The target is an HTH LytTR-type domain-containing protein from an unclassified Flavihumibacter.

Target sequence: MVTEELLIRNGKKWVVVPQTQIKYIVSENKLCKVVTATHEYLLSTPLQVLEADLPGHVFIKVHRSCIVAWSSITAITDSAIFIDKLELPVSRKILMDIKNRYQKKYY

Starting nanobody, numbered sequentially along the chain: DVQLVESGGGSVQAGGSLRLSCAASGKTSGIFAMGWFRQAPGKEREGVAAGITSDGSTYYADSVKGRFTVSLDNAENTVYLQMNSLKPEDTALYYCAATIARTTPESVNRVYLYWGQGTQVTVSS

A model of the two together, with the target as the first chain:
């Protein structure tokens, strides 16, 4: 069973970060940045490793450099997703995959 | 699908100048912003300067205001960093970054999705 937390090295401590607090993860300059509402954590773990370890029903990779939590998507347009005020253009394939997840819940 | 290549780094004595260049190639038409970061040995990476492609707005870290100038050449998909009055504290590996993501906070600390390999700037006293 996949755990609901990440254990992240932060200085002298290992910090427990619940997956439910994660909004998105970006690959930046050979590091990954894990973004929550209150903190940002830098990891040397490659994004591909995080992608493989994180559950696909909770997270989706939307760009070669970006994984987002499904629960963090606040709006969708014909060309982009929003995480609050962050507008991220995505491919049509990614957009279709996102829309298919909400199948039969369109109003 | 976007590659960034920095150039123009080198060694210079304090008070000198250098100009960094970063050329973007690939699917560049969606780039919203380009900018510069730096990381000195043993220090955290910091944002230095940023430019917005659509309106030419620029933003600077306080430590470089008045000494550094960022400029964009949208026709060449290239961002420049003119560094004047260099100090030993400016010694760092300088990275070019670009993003297609949009956000309302106007700062050097945007979400950047593409990164160059870096170019070294060394300022001797």
């Amino acid at each position: 069973m996949v755990t609901e937390e990440l254990l992240i090295r932060n200085g002298k401590k290992w910090v427990v970060v619940p997956q439910t607090q994660i909004k998105y993860i970006v690959s930046e300059n050979k590091l990954c940045k894990v973004v929550t509402a209150t903190h940002e954590y830098l990891l040397s773990t490659p994004l591909q490793v995080l992608e493989a370890d994180l559950p696909g029903h909770v997270f989706i990779k939307v760009h070669r450099s970006c994984i987002v939590a499904w629960s963090s998507i606040t709006a969708i347009t014909d060309s982009a997703i929003f995480i609050d005020k962050l507008e991220l253009p995505v491919s049509r394939k990614i957009l279709m995959d996102i829309k298919n997840r909400y199948q039969k819940k369109y109003y | 699908d976007v590659q960034l290549v920095e150039s123009g780094g080198g060694s210079v004595q304090a008070g000198g100048s250098l100009r960094l260049s970063c050329a973007a190639s690939g699917k560049t038409s969606g780039i919203f912003a380009m900018g510069w970061f730096r990381q000195a040995p043993g220090k955290e990476r910091e944002g230095v300067a940023a430019g917005i492609t659509s309106d030419g707005s620029t933003y600077y870290a306080d430590s470089v205001k008045g000494r550094f100038t960022v400029s964009l050449d949208n026709a060449e998909n290239t961002v420049y960093l003119q560094m004047n009055s260099l100090k030993p504290e400016d010694t760092a590996l300088y990275y070019c970054a670009a993003t297609i993501a949009r956000t309302t906070p106007e700062s050097v600390n945007r979400v950047y999705l593409y990164w160059g390999q870096g170019t070294q700037v060394t300022v001797s006293s």

All structures and effects on binding are computed estimates, and none has been tested experimentally.

## Mutant 1

Ala101His + Thr103Glu + Thr104Gln changes three residues in the binder's CDR3 loop that only graze the target between Lys85 and Pro89. In predicted binding, the mutant falls far below the starting design, which remains the working design. No reliable bound arrangement emerges. All three side chains grow, so crowding is possible, but no single change can be blamed.

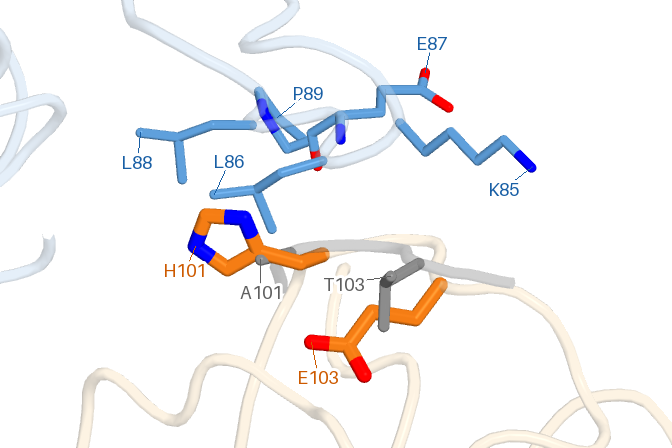
Ala101His and Thr103Glu overlaid on the earlier pose near target residues Lys85 to Pro89, with old side chains gray, new ones orange and target residues blue. Only one of the repeated predictions is pictured each time, with dashes for its possible hydrogen bonds; the description keeps to bonds found in a majority of the models.

## Mutant 2

Tyr114Lys replaces a CDR3 ring that hydrogen-bonds to the target's His63 and packs against both His63 and Arg64. Given this change, the binder is expected to bind far worse. Its placement becomes uncertain, plausibly because lysine gives up the flat packing surface and brings a positive charge near Arg64.

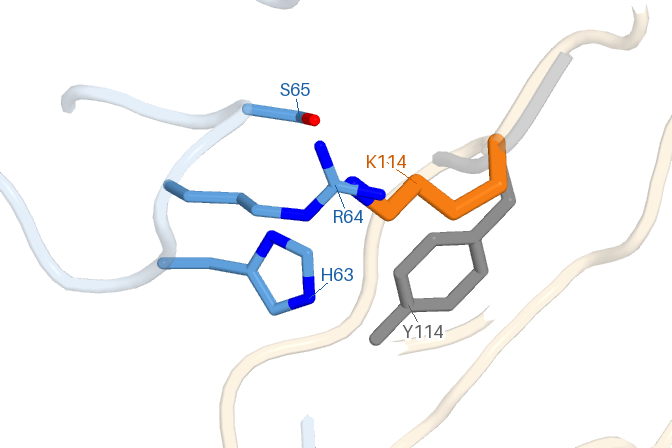
Tyr114Lys overlaid on the earlier pose, with the target's His63, Arg64 and Ser65.

## Mutant 3

Arg102Glu + Val111Thr + Tyr112Asn alters three CDR3 positions. Arg102 lies against the target's Glu87 and shares a backbone hydrogen bond with it, Val111 packs on target residues Tyr24, Val26 and Leu86, and Tyr112 brushes the target's Ser27 and Glu28. Predicted engagement is greatly reduced, with no dependable complex. An acid facing Glu87 and a hydroxyl on a hydrophobic patch could both contribute.

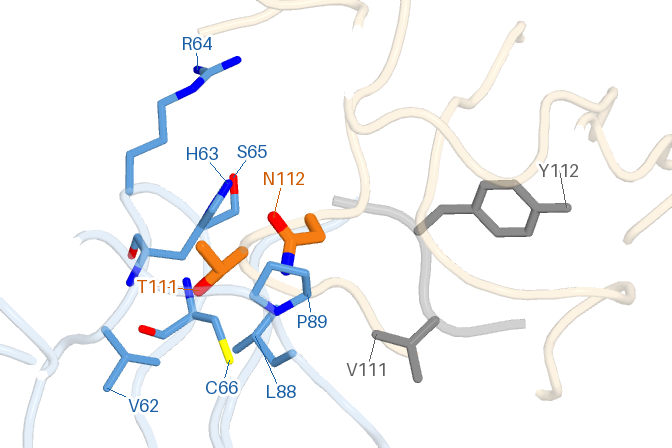
Val111Thr and Tyr112Asn overlaid on the earlier pose, with target residues Val62 to Cys66, Leu88 and Pro89.

## Mutant 4

Val111Ile + Leu113Ser enlarges the valine on the hydrophobic patch and shortens a CDR3 leucine that packs on the target's His63 and Ser65, with a backbone hydrogen bond to Ser65. In silico, affinity declines sharply, and the binder finds no settled position. Serine may be too small to replace the leucine's packing, or isoleucine may fit poorly.

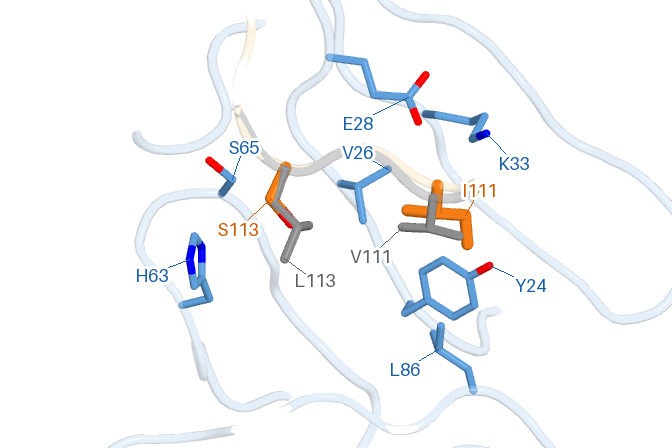
Val111Ile and Leu113Ser overlaid on the earlier pose, with the target's Tyr24, Val26, His63, Ser65 and Leu86.

## Mutant 5

Arg102Asp + Thr103Tyr + Tyr112Arg changes the binder's partner for target Glu87, along with two residues that lightly touch the target at Lys85 and Leu86 and at Ser27 and Glu28. Per the model, this probably lowers affinity greatly. No trustworthy interface forms. An acid at 102 is again a suspect, although the other changes confound it.

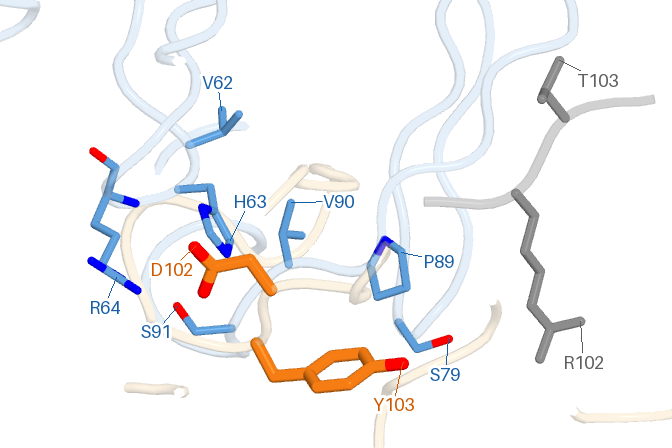
Thr103Tyr and Arg102Asp overlaid on the earlier pose, with the target's His63, Arg64 and Pro89 to Ser91.

## Mutant 6

Val111Thr + Tyr112Asp makes the valine on the target's hydrophobic patch polar and removes the ring near target Glu28. In short, predicted binding is far worse. The bound geometry is unresolved. Threonine keeps valine's shape but is costlier to bury, and aspartate may be repelled by Glu28.

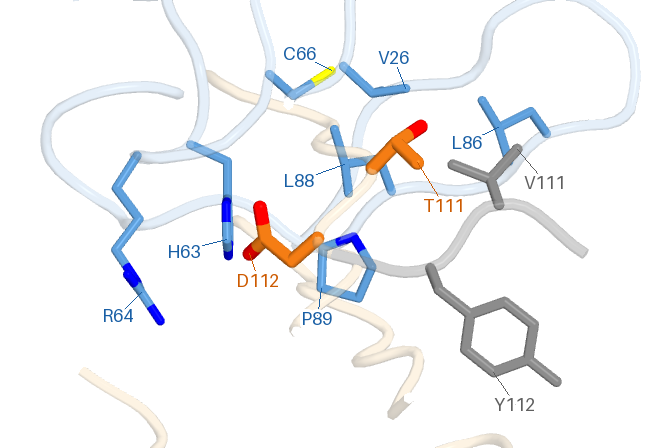
Val111Thr and Tyr112Asp overlaid on the earlier pose, with the target's Val26, His63, Leu86 and Leu88.

## Mutant 7

Leu113Tyr puts an aromatic ring in place of the leucine against the target's His63 and Ser65. The mutant is predicted to underperform the working design by a wide margin. It has no convincing docked position, which suggests that this loop, as it stands, accommodates the larger side chain poorly.

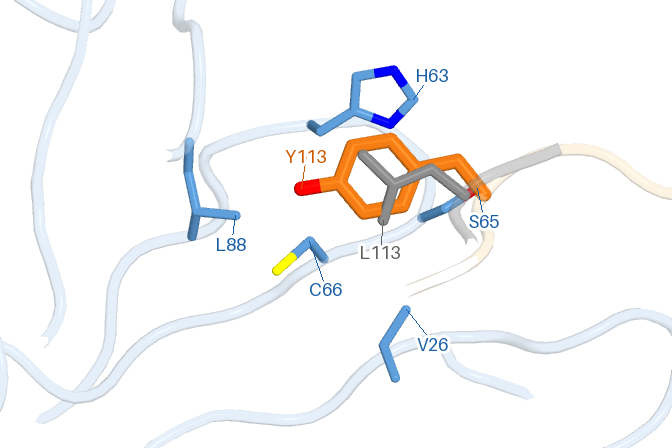
Leu113Tyr with the target's Val26, His63, Ser65, Cys66 and Leu88.

## Mutant 8

Thr104Tyr + Leu113Gln enlarges a residue that skims the target's Lys85 and swaps the same leucine for an amide. With these changes, the binder is expected to bind much more weakly. The complex is poorly defined. Lost nonpolar packing at 113 is a reasonable explanation, but the tyrosine may also matter.

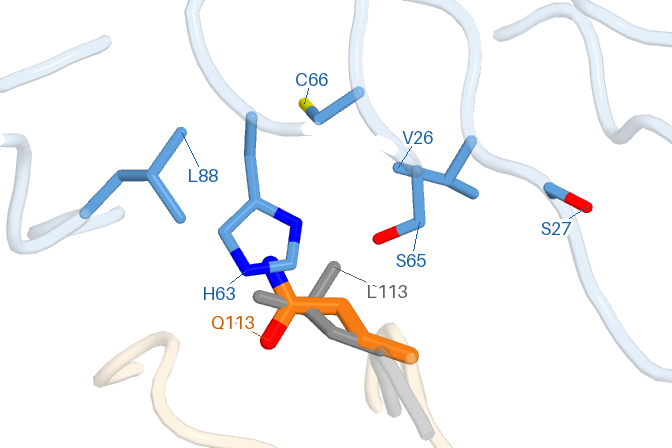
Leu113Gln with the target's Val26, Ser27, His63, Ser65, Cys66 and Leu88.

## Mutant 9

Arg102Thr + Val111Ala + Leu113Ile changes three contact residues, which rest on the target's Glu87, its hydrophobic patch, and its His63 and Ser65, respectively. Modeled engagement drops steeply, leaving no reliable contacts to examine. Two side chains shorten and the third branches closer to the backbone, so packing may suffer in several places.

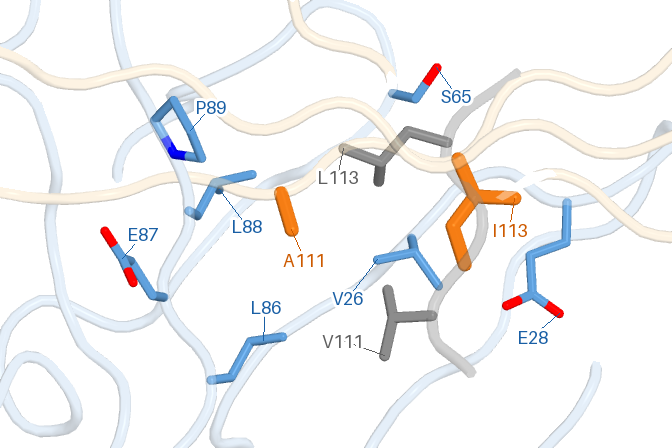
Leu113Ile and Val111Ala overlaid on the earlier pose, with the target's Val26, Ser65 and Leu86 to Pro89.

## Mutant 10

Leu113Arg + Tyr114Gly replaces both binder residues that pack on the target's His63. Computed affinity declines far below that of the working design, still the starting sequence. The binder cannot be placed with confidence. Glycine removes the ring and its hydrogen bond, while arginine adds positive charge near target Arg64, and either could be costly.

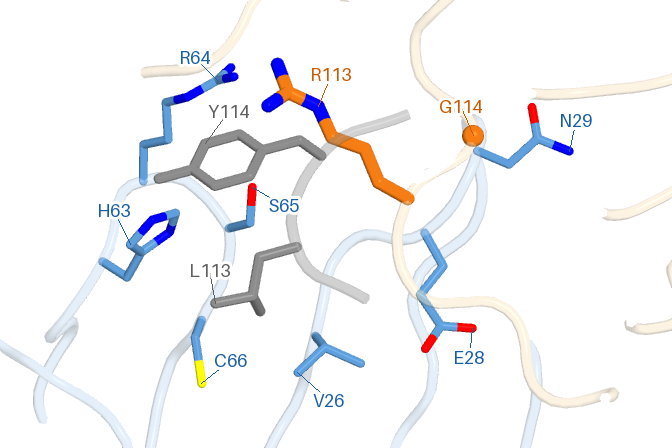
Leu113Arg and Tyr114Gly overlaid on the earlier pose, with the target's Val26 and His63 to Cys66.

## Mutant 11

Arg110Ile + Val111Pro + Leu113Tyr changes a CDR3 arginine with no steady target contact, the valine on the hydrophobic patch and the leucine beside target His63. Per the model, the combination probably boosts affinity, and it becomes the working design.

Ile110 packs on the target's Leu86, and Pro111 keeps the contacts with Tyr24, Val26 and Leu86. Tyr113 packs on the target's Val26, His63, Ser65 and Cys66 but lacks the backbone bond to Ser65. The binder's Tyr112 gains a backbone hydrogen bond to target Glu28. Because Leu113Tyr alone fared badly, the benefit probably depends on the other changes, with isoleucine adding nonpolar surface and proline perhaps stiffening the loop.

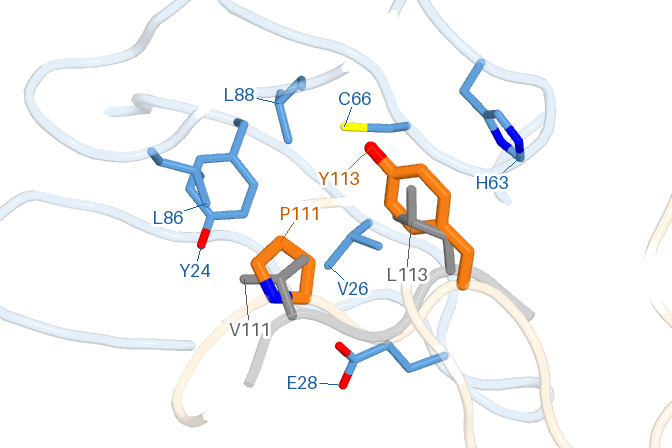
Leu113Tyr and Val111Pro with the target's Tyr24, Val26, Glu28, His63, Cys66, Leu86 and Leu88.

## Mutant 12

Ala101Gln + Tyr112His + Tyr114Arg replaces the tyrosine now bonded to target Glu28 and two residues in light contact, Ala101 with the target's Leu86 to Pro89 and Tyr114 with its His63 and Arg64. The predicted result is, simply, far worse. No clear binding mode remains. Arginine at 114 may share lysine's problem near Arg64, though it is not tested alone.

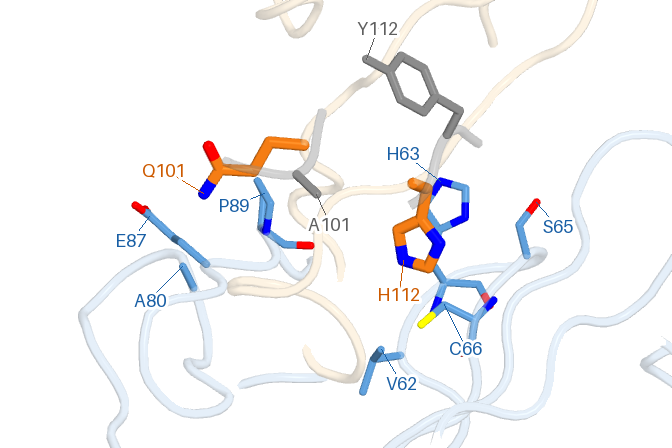
Tyr112His and Ala101Gln overlaid on the earlier pose, with the target's His63, Ser65, Glu87 and Pro89.

## Mutant 13

Thr103Ser + Pro111Val + Tyr113Met trims a threonine that now packs on the target's Leu86, restores valine on the hydrophobic patch and replaces the ring spanning target Val26, His63, Ser65 and Cys66. The mutant roughly matches the working design in predicted binding and is not carried forward.

Val111 holds the patch, while Met113 packs on the target's His63, Ser65 and Leu88 and recovers the backbone bond to Ser65. The binder's Ala101 gains packing on target Leu86, but Ser103 only grazes that residue and Ile110 no longer packs on it. Tyr112 also loses its bond to target Glu28. Gains and losses appear to cancel.

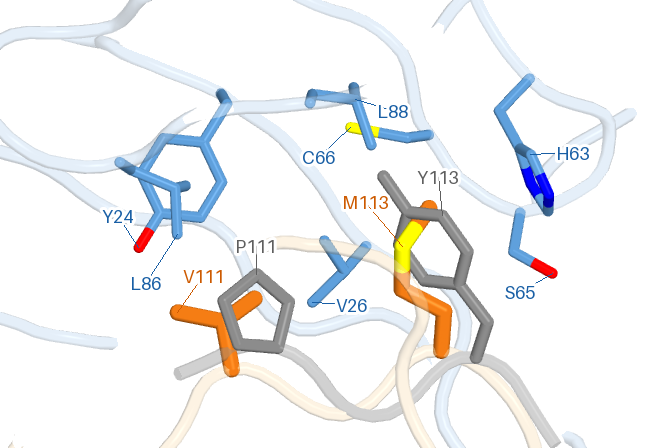
Tyr113Met and Pro111Val with the target's Tyr24, Val26, His63, Ser65, Leu86 and Leu88.

## Mutant 14

Pro111Val alone reverts the residue on the target's Tyr24, Val26 and Leu86. Given valine here, the binder is predicted to bind worse, so proline stays.

Valine touches the same three residues, and the binder's Arg102 gains a salt bridge with target Glu87. However, Thr103 and Ile110 lose their packing on target Leu86, and Tyr112 loses its bond to target Glu28. Proline's advantage therefore seems to lie in holding its neighbors in place.

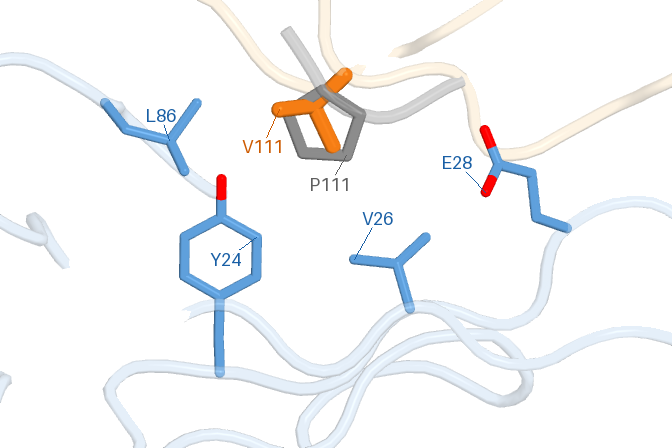
Pro111Val with the target's Tyr24, Val26, Glu28 and Leu86.

## Mutant 15

Arg102Glu reverses the charge of the residue that packs on the target's Glu87 and pairs with its backbone. Predicted engagement is greatly reduced, and no credible complex forms. Glutamate could in principle make the same backbone bond, so the side chain is the likely cause. Repulsion from Glu87 would also fit both earlier mutants with an acid here.

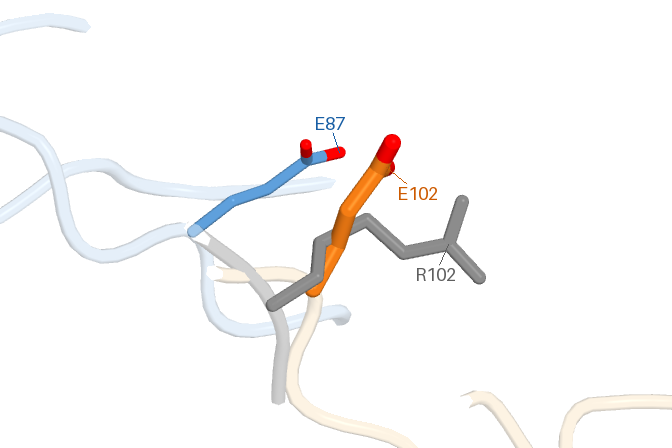
Arg102Glu overlaid on the earlier pose, with the target's Glu87.

## Mutant 16

Ile110Phe + Tyr112Asn replaces the isoleucine on target Leu86 and the tyrosine whose backbone bonds to target Glu28. In silico, affinity declines markedly. Phe110 only brushes the target's Glu28 and Lys33, Asn112 loses the bond, and Thr103 stops packing on Leu86. The loop seems to loosen, though the two changes cannot be separated.

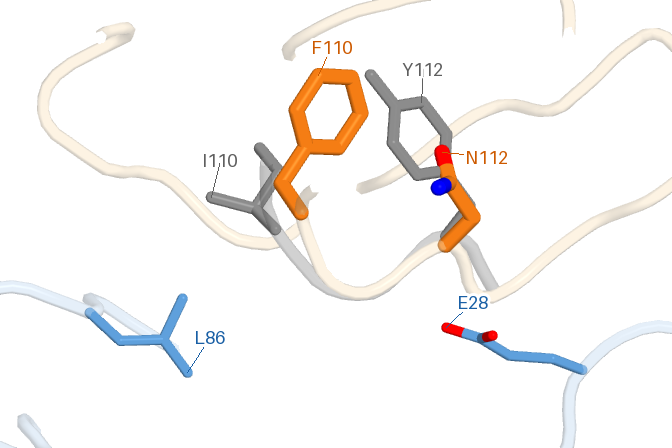
Tyr112Asn and Ile110Phe with the target's Glu28 and Leu86.

## Mutant 17

Tyr113Leu restores the original residue in place of the ring on the target's Val26, His63, Ser65 and Cys66. Per the model, this probably raises affinity, and the mutant becomes the working design.

Leu113 packs only on His63 and Ser65 but regains the backbone hydrogen bond to Ser65. A smaller side chain may let the main chain seat properly, as methionine also appears to do. Leucine is thus preferred over tyrosine in both backgrounds tested, even though it touches fewer target residues here.

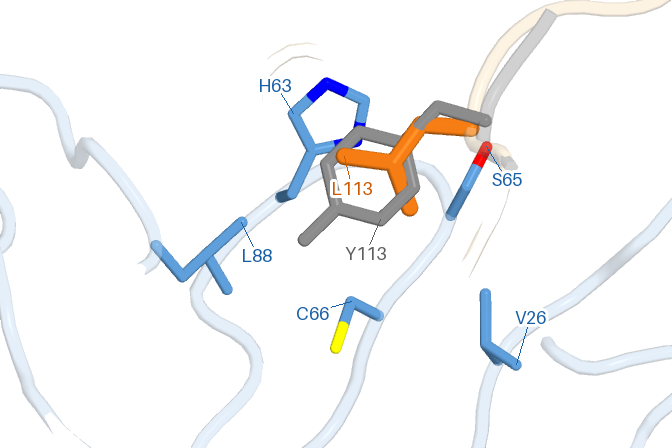
Tyr113Leu with the target's Val26, His63, Ser65, Cys66 and Leu88.

## Mutant 18

Thr104His + Tyr112Trp enlarges the threonine that skims the target's Lys85 and the tyrosine bonded to its Glu28. In a word, predicted binding is better, and both changes enter the working design.

His104 forms a backbone-to-backbone hydrogen bond with Lys85 and another hydrogen bond to target Glu87, while Trp112 keeps the bond to Glu28. Ile110 no longer packs on target Leu86, nor Leu113 on target Ser65. The new bonds plausibly outweigh these losses, but neither change is tested alone.

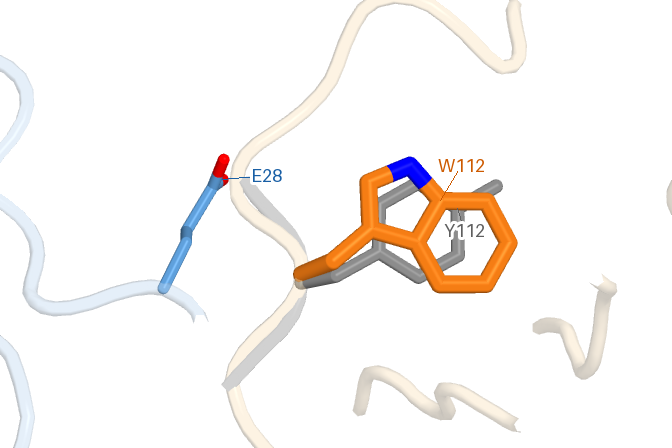
Tyr112Trp with the target's Glu28.

## Mutant 19

Ile100Ser + Pro111Ile replaces a CDR3 isoleucine that packs on the target's Pro89 and the proline on the hydrophobic patch. The mutant is predicted to underperform the working design by a large margin.

Ser100 only grazes the target's Glu87 and Pro89. Ile111 retains the patch contacts, but Thr103 loses its packing on target Leu86, as it did when valine replaced proline. Reduced nonpolar contact and a less constrained loop may both contribute.

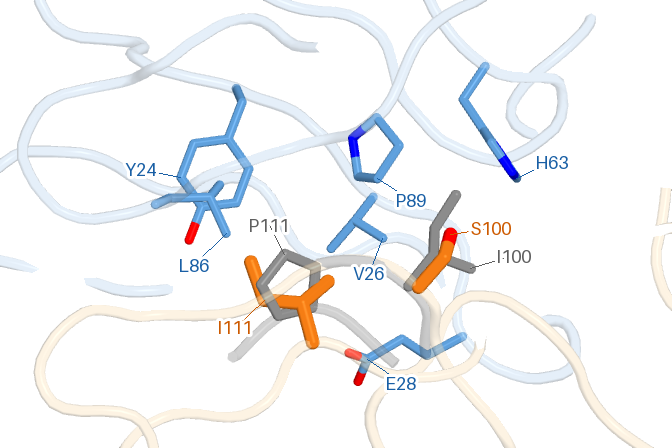
Pro111Ile and Ile100Ser with the target's Tyr24, Val26, Glu28, His63, Leu86 and Pro89.

## Final design

The best design is mutant 18, which differs from the start by Thr104His + Arg110Ile + Val111Pro + Tyr112Trp. Its modeled interface is confident, and it is predicted to bind far better than the starting nanobody.

Final sequence: DVQLVESGGGSVQAGGSLRLSCAASGKTSGIFAMGWFRQAPGKEREGVAAGITSDGSTYYADSVKGRFTVSLDNAENTVYLQMNSLKPEDTALYYCAATIARTHPESVNIPWLYWGQGTQVTVSS

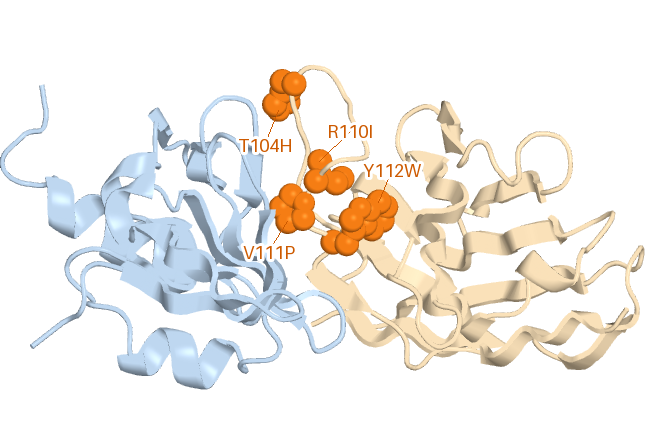
The whole final complex, with the target pale blue, the binder pale orange and side chains that differ from the start as orange spheres.

## What the predictions favor

The predictions favor a CDR3 that combines compact nonpolar packing with backbone hydrogen bonds. Proline at binder position 111 suits the target's Tyr24, Val26 and Leu86, probably because it also organizes the loop. Leucine at 113 packs on target His63 while its backbone bonds to Ser65, and tyrosine at 114 adds a ring and a hydrogen bond against His63. A large aromatic at 112 accompanies the backbone bond to target Glu28. Isoleucine at 110 is part of the favored combination, although its own packing does not persist.

Along the target's Lys85 to Pro89, the favored binder residues are Ile100 on Pro89, Arg102 on Glu87, Thr103 on Leu86, and His104 bonded to Lys85 and Glu87. The framework, which was never varied, supplies salt bridges from Asp1 to target Arg64 and from Arg45 to target Glu28. Its Tyr95 packs on target Asn29, and its Trp115 on Glu28 and Asn29.

The clearest changes to avoid are an acid at 102, lysine at 114, tyrosine in place of leucine at 113, and a return from proline to valine at 111. Polar replacements at 100, 111 and 113, smaller or charged residues at 112, and larger ones at 101 also fare poorly in the predictions, though only in combination with other changes.